Interviewer: The target is a DUF5062 domain-containing protein from Pseudomonadota: MSKLPNEAELFKKALQVGAVYAKKRAYGEIEETDSVKLKVEFIYKVLVEDKLIQPLAKENISDPNMRHKLALWLSRQLPEGHALLKE

The starting nanobody, numbered sequentially, is: EVQLVESGGGLVQAGGSLRLFCAASGFTFSDYVMAWLRQAPGKRREWVAYITDGGSTNYADSVRDRFTISRDNAKNTVSLQMNSLKPEDTAIYFCAADGFSSLLFRRFQRLIEHWGQGTQVTVSS

A model of the two together, with the target as the first chain:
């Protein structure tokens, strides 16, 4: 999979936006003290459950691939020409 | 069609033992994390134990050292051996399955993919 421009920042924002979404949808709340691993898995699962992203095939499930899926999900919500979509 | 069917529940005296079984069908069993949860009267459903597709186990503190979860991938079954039973273990016990993550069974049960119908365990004093 190709890296996105600003992927780390997109990923961080995806966790923030995803957490707000998950709370609004009553899936639960992550806490500041939760591990990044738990946060990634929770947000990923919420987005898959609500069909906002396609699930990774089982052999491709990994922390880096999940972070990439979350970053991609956030990037698709940004307007064309947004600074985070540029190198 | 996914099915999880629990069996082995019943009435037992405090200090006794029971073994619960869950027969699974309709999915690739060896790829799934399997778990037991329980719901006592008037209480929220709580996580009891899980066993990963790789065989690693984890237990709620209230049952650690008394309960043992195991799986048989050849028979598509997961079981829960319950020893030294206490009246507070009285509950409906549910088998559950998730193809992704064991981390979610404790706090985010709405995200769990498959549930059985439950089997009653009653521990008398």
């Amino acid at each position: 999979m190709s890296k996105l421009p600003n992927e780390a920042e997109l990923f961080k924002k995806a966790l923030q936006v995803g957490a707000v979404y998950a709370k609004k949808r009553a899936y639960g709340e992550i806490e500041e003290t939760d591990s990044v691993k738990l946060k990634v898995e929770f947000i990923y699962k919420v987005l898959v459950e609500d069909k906002l992203i396609q699930p990774l095939a089982k052999e491709n499930i990994s922390d880096p691939n999940m972070r990439h899926k979350l970053a991609l999900w956030l990037s698709r919500q940004l307007p064309e020409g947004h600074a985070l979509l540029k190198e | 069609e996914v099915q999880l069917v629990e069996s082995g529940g019943g009435l037992v005296q405090a200090g006794g033992s029971l073994r619960l079984f869950c027969a699974a069908s309709g999915f690739t069993f060896s790829d799934y994390v399997m778990a037991w949860l329980r719901q006592a009267p008037g209480k929220r459903r709580e996580w009891v134990a899980y066993i990963t597709d790789g065989g690693s186990t984890n237990y709620a503190d209230s049952v650690r050292d008394r309960f043992t979860i195991s799986r048989d991938n050849a028979k598509n079954t997961v079981s829960l051996q319950m020893n030294s039973l206490k009246p507070e273990d009285t509950a409906i016990y549910f088998c559950a399955a998730d193809g992704f993550s064991s981390l979610l069974f404790r706090r985010f049960q709405r995200l769990i993919e498959h549930w059985g119908q439950g089997t009653q365990v009653t521990v008398s004093s």

Designer: All structures and binding changes here are computed, not measured.

Interviewer: Would Leu103Lys/Leu111Trp, both in CDR3, be a step backward for this binder?

Designer: Yes, predicted binding worsens sharply, so the starting design remains our reference. Leu103 rests against target Leu38, and Leu111 nestles among target Tyr27, Phe42, Lys45, Val46 and Glu49. Charge or bulk may spoil those fits, but the variant cannot be placed reliably.

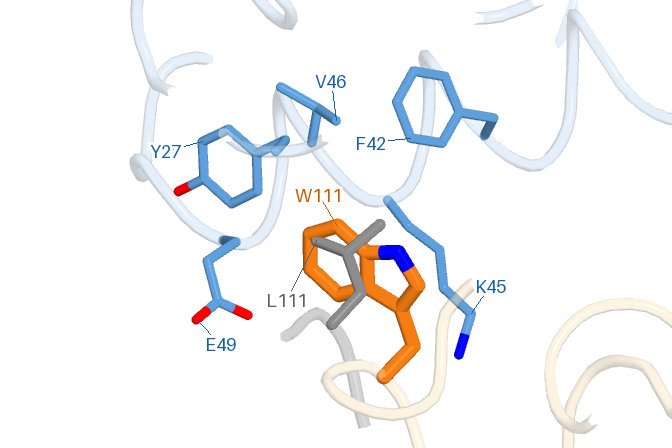
Leu111Trp, old side chain gray and new orange, with target Tyr27, Phe42 and Val46 in blue. Each close-up shows one of several predicted models, with close polar atoms joined by dashes; a bond that most other predictions lack is treated as absent in the text.

Interviewer: Would Asp31Glu/Arg110His hurt the binder's grip?

Designer: Yes, it is expected to weaken greatly. Asp31 in CDR1 touches target Lys58, while Arg110 in CDR3 hydrogen-bonds to the backbone of target Arg25 and Ala26. Histidine may lack the reach, though no dependable structure confirms that.

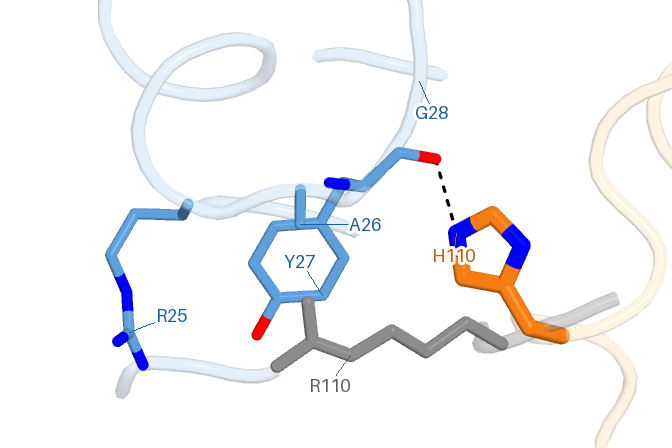
Arg110His beside target Arg25, Ala26 and Tyr27.

Interviewer: What's the verdict on Arg107Glu/Leu111Phe?

Designer: Unfavorable: much weaker predicted binding. Arg107 in CDR3 forms a salt bridge with target Asp34 and a hydrogen bond to the target's Glu29 backbone. Glutamate could repel Asp34, and phenylalanine could crowd Leu111's site, but the new geometry is uncertain.

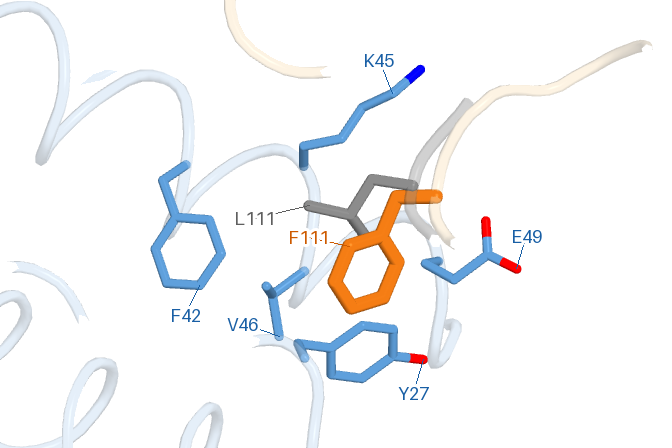
Leu111Phe laid onto the earlier design's pose, among target Tyr27, Phe42 and Val46.

Interviewer: Would Val33Thr/Leu103Trp be a step backward?

Designer: No, a predicted step forward, and it becomes the reference. Trp103 keeps leucine's contact with target Leu38, extends to Glu41 and Phe42, and hydrogen-bonds to Glu41. Its broad ring and NH donor may help. Binder position 33, in CDR1, makes no lasting contact either way, but this round doesn't separate the swaps.

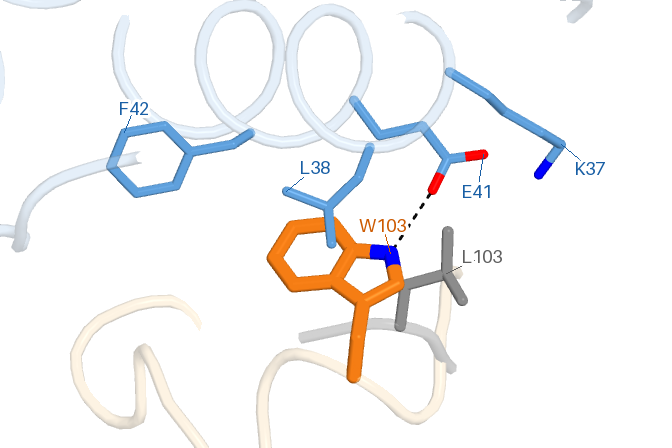
Leu103Trp with target Leu38, Glu41 and Phe42.

Interviewer: Would Trp103Leu/Arg110Leu/Glu113Phe loosen the grip?

Designer: Yes, severely in the prediction, leaving no trustworthy pose. Besides giving up the tryptophan, it removes the groups behind Arg110's hydrogen bonds and the salt bridge from CDR3's Glu113 to target Lys45. Nonpolar side chains can supply neither.

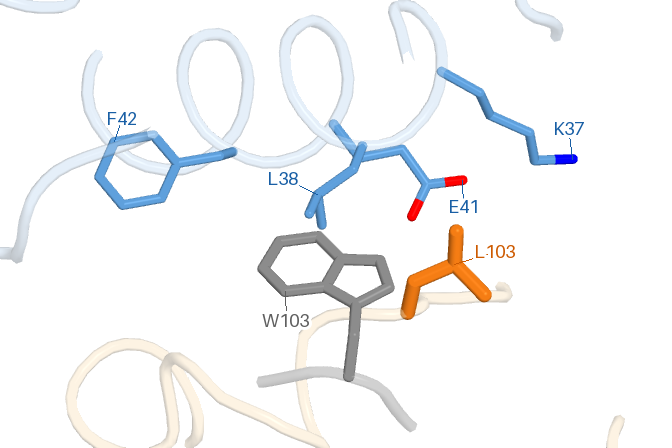
Trp103Leu near target Leu38, Glu41 and Phe42.

Interviewer: What's the binding verdict on Asp98Tyr/Trp103Phe?

Designer: Unfavorable: modelled binding falls steeply. Asp98 in CDR3 pairs with target Lys45. Tyrosine lacks that charge, and phenylalanine lacks tryptophan's donor for target Glu41. Either could matter, since the variant's placement is unresolved.

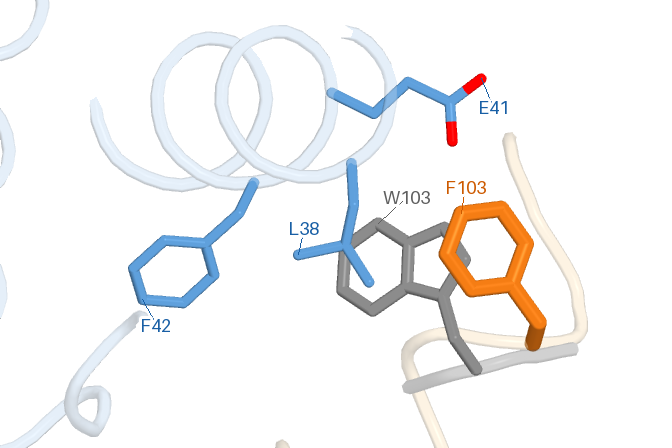
Trp103Phe beside target Leu38, Glu41 and Phe42.

Interviewer: Would Phe100Trp/Arg110Asp set the binder back?

Designer: Yes, predicted binding is far worse. At CDR3 position 100, tryptophan meets the same target residues as phenylalanine: Glu41, Tyr44, Lys45, Ile61 and Met66. Asp110, however, only grazes target Ala26, losing arginine's backbone bonds and its contact with target Tyr27. I suspect that loss, without clearing the larger ring.

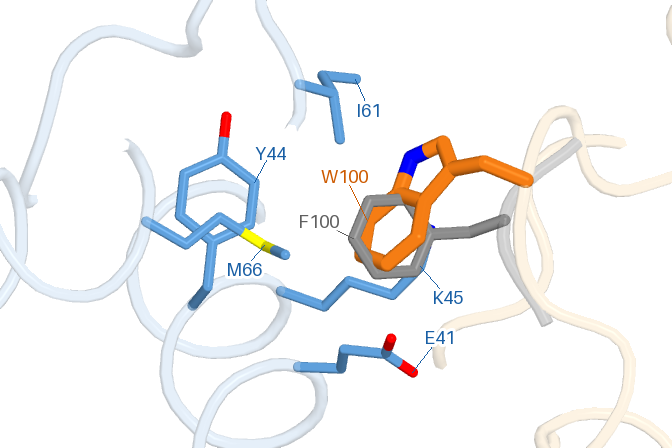
Phe100Trp among target Tyr44, Ile61 and Met66.

Interviewer: Would Phe100Asp/Phe108Leu hurt its hold on the target?

Designer: Yes, the computed hold is much weaker. Asp100 trades broad packing for a salt bridge to target Lys45 and sits near the like-charged target Glu41. In CDR3, Phe108 lies against target Gly28, Glu29 and Phe42, whereas leucine meets Tyr27, Phe42 and Val46. The binder gains some packing elsewhere but loses Asp98's salt bridge and backbone bonds made by Arg107 and Arg110, suggesting a shifted loop.

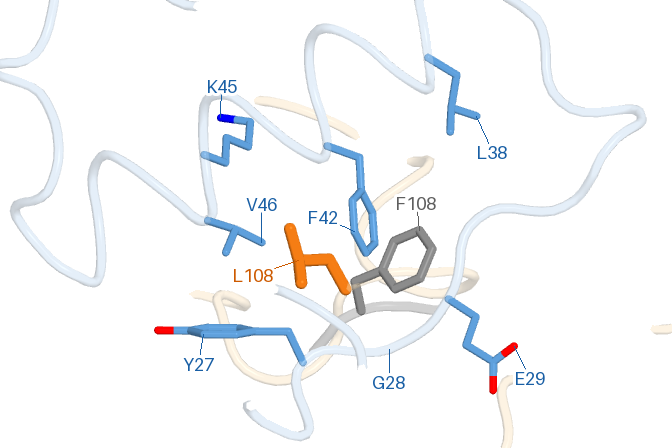
Phe108Leu with target Tyr27, Gly28, Phe42 and Val46.

Interviewer: What's the verdict on Phe100Asp/Trp103Tyr/Phe108Thr?

Designer: Unfavorable: a large predicted loss, with no clear binding arrangement. Both phenylalanines become small polar residues, probably sacrificing packing. Tyrosine's own effect can't be told apart.

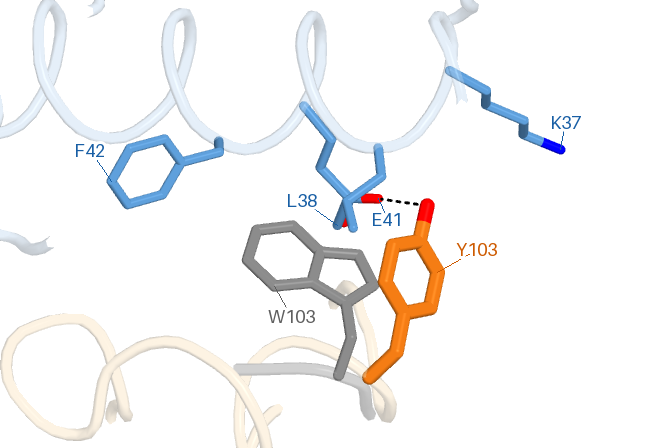
Trp103Tyr near target Leu38, Glu41 and Phe42.

Interviewer: Would Asp31Ala/Phe108Ile be a step backward?

Designer: Yes, a big one in predicted binding. Alanine loses the salt bridge that Asp31 makes to target Lys58 in this reference. Ile108 retains target Phe42 but leaves Gly28 and Glu29, perhaps because a branched chain covers less surface than a flat ring.

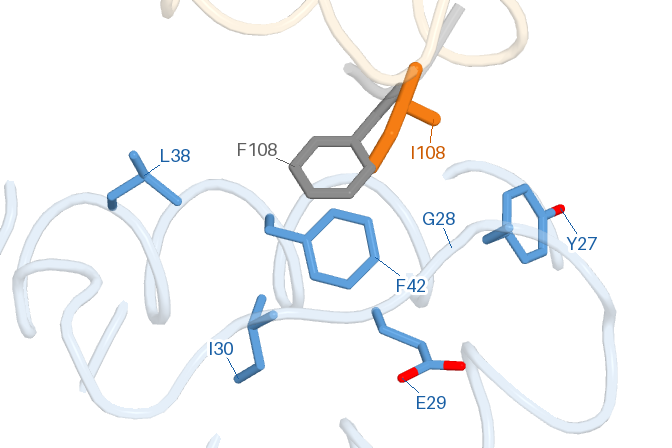
Phe108Ile beside target Gly28, Glu29 and Phe42.

Interviewer: Would Phe100Lys/Phe108Met weaken the grip?

Designer: Yes, the expected weakening is severe. Flexible chains replace both rings, one bringing charge to the site lined by target Ile61 and Met66. Poorer packing is plausible, but the modelled complex is too uncertain to show it.

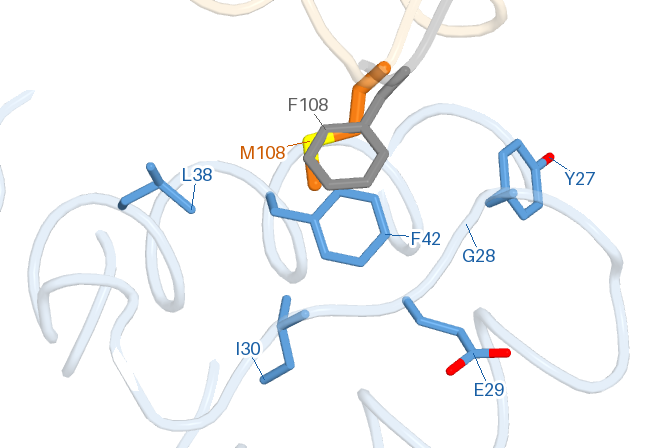
Phe108Met with target Gly28, Glu29 and Phe42.

Interviewer: What's the binding verdict on Thr33Val/Trp103Leu/Leu104Phe?

Designer: Favorable: much stronger predicted binding, making this the reference. Leu103 again touches just target Leu38, and Val33 stays off the interface. In CDR3, Leu104 touches only target Lys45, while Phe104 spans Leu38, Glu41, Phe42 and Lys45. Two swaps are reversions, so Leu104Phe alone accounts for the gain over the start, probably by covering more of that helix face.

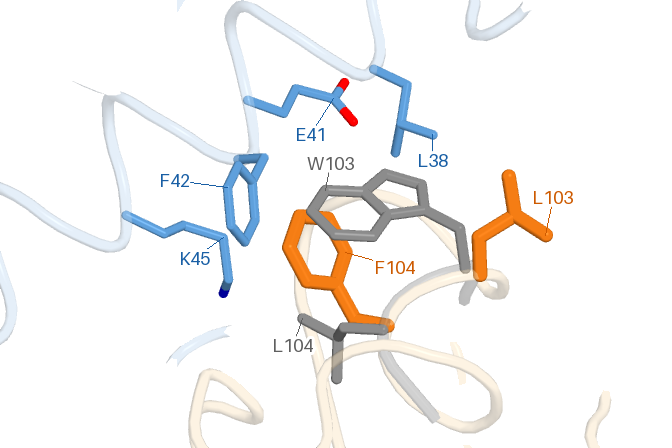
Leu104Phe/Trp103Leu with target Leu38, Glu41, Phe42 and Lys45.

Interviewer: Would Asp98Leu/Arg107Gly/Arg110Lys be a setback?

Designer: Yes, computed binding deteriorates badly. The binder gives up its charged partners at 98 and 107 for target Lys45 and Asp34. Lys110 stays positive but may not reproduce arginine's hydrogen bonds. Without a credible pose, these remain inferences.

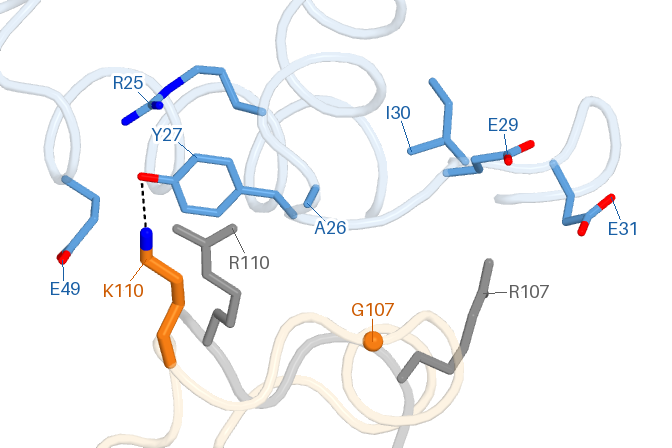
Arg110Lys/Arg107Gly near target Arg25, Ala26 and Glu29.

Interviewer: Would Asp98Gln/Phe104His hurt the grip?

Designer: Yes, it is predicted to slip considerably. Gln98 merely brushes target Lys45, with no salt bridge, and the more polar His104 hardly reaches target Leu38. Binder Ser102 gains hydrogen bonds to target Glu41, but binder Leu103, Phe108 and Leu111 each lose a contact. The new bonds apparently cannot compensate.

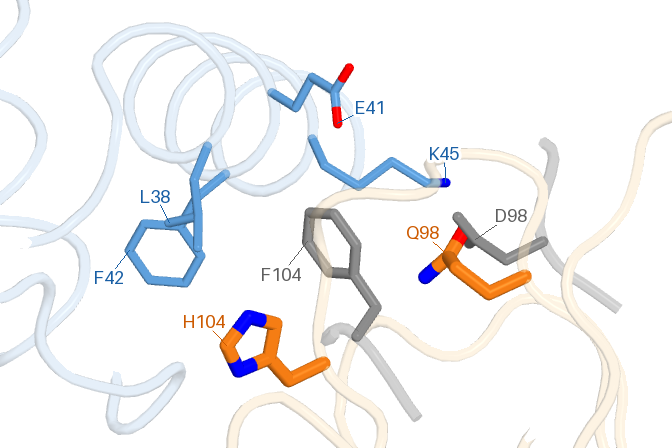
Phe104His/Asp98Gln beside target Leu38, Glu41, Phe42 and Lys45.

Interviewer: What's the verdict on Leu103Glu/Phe108Trp?

Designer: Favorable: stronger modelled binding, and a new reference. Trp108 leaves target Gly28, keeps Phe42, adds Ile30 and Leu38, and hydrogen-bonds to the Glu29 backbone. Glu103 still leans on target Leu38, although binder Phe104 loses that contact and binder Glu113 loses its salt bridge. A larger ring with a donor seems suited to this spot, but glutamate may contribute too.

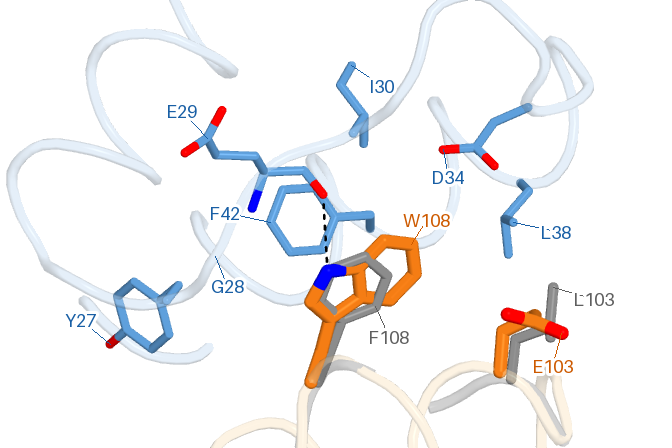
Phe108Trp/Leu103Glu among target Glu29, Ile30, Leu38 and Phe42.

Interviewer: Would Phe104Asp/Trp108Ile be a step backward?

Designer: Yes, predicted binding drops heavily, and the reference stands. Aspartate would put negative charge near target Glu41, while isoleucine lacks tryptophan's ring and donor. No reliable structure shows which matters more.

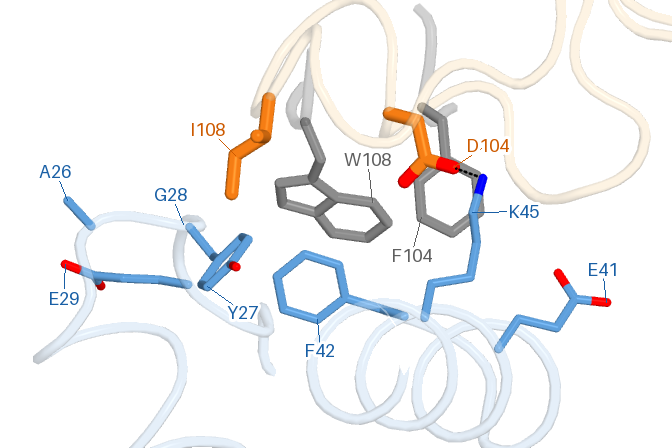
Trp108Ile/Phe104Asp with target Glu29, Glu41, Phe42 and Lys45.

Interviewer: Which design comes out best?

Designer: The one carrying Leu103Glu/Leu104Phe/Phe108Trp, with a confidently modelled interface and far better predicted binding than the start: EVQLVESGGGLVQAGGSLRLFCAASGFTFSDYVMAWLRQAPGKRREWVAYITDGGSTNYADSVRDRFTISRDNAKNTVSLQMNSLKPEDTAIYFCAADGFSSEFFRRWQRLIEHWGQGTQVTVSS

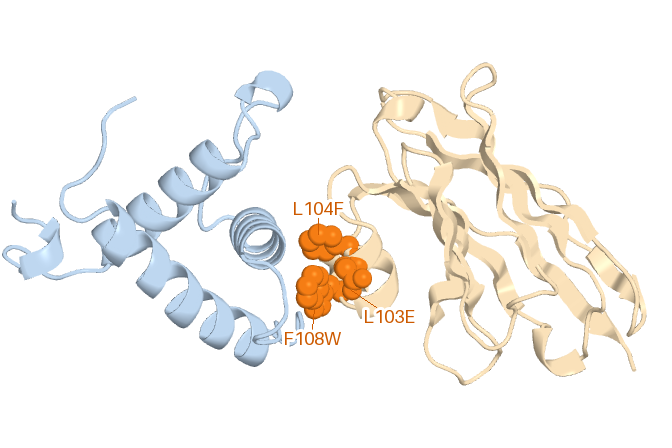
The final complex, target pale blue and binder pale orange, with the Leu103Glu/Leu104Phe/Phe108Trp side chains as orange spheres.

Interviewer: So what does this target want from a binder?

Designer: The predictions favor a CDR3 with an aromatic core: Phe100 against target Tyr44, Ile61 and Met66, Phe104 across target Glu41, Phe42 and Lys45, and Trp108 between that helix and the target's Glu29 loop. Leu111 fits beside target Tyr27 and Val46. Binder position 103 is more permissive, with leucine, tryptophan and glutamate all appearing in improved designs.

Around that core, they favor Asp98 paired with target Lys45, Arg107 paired with target Asp34, and both Arg107 and Arg110 bonding to target backbone. They disfavor variants that remove these anchors, enlarge Leu111, or put smaller or charged side chains in place of the core rings. Those swaps all come in combinations, so each individual warning is tentative.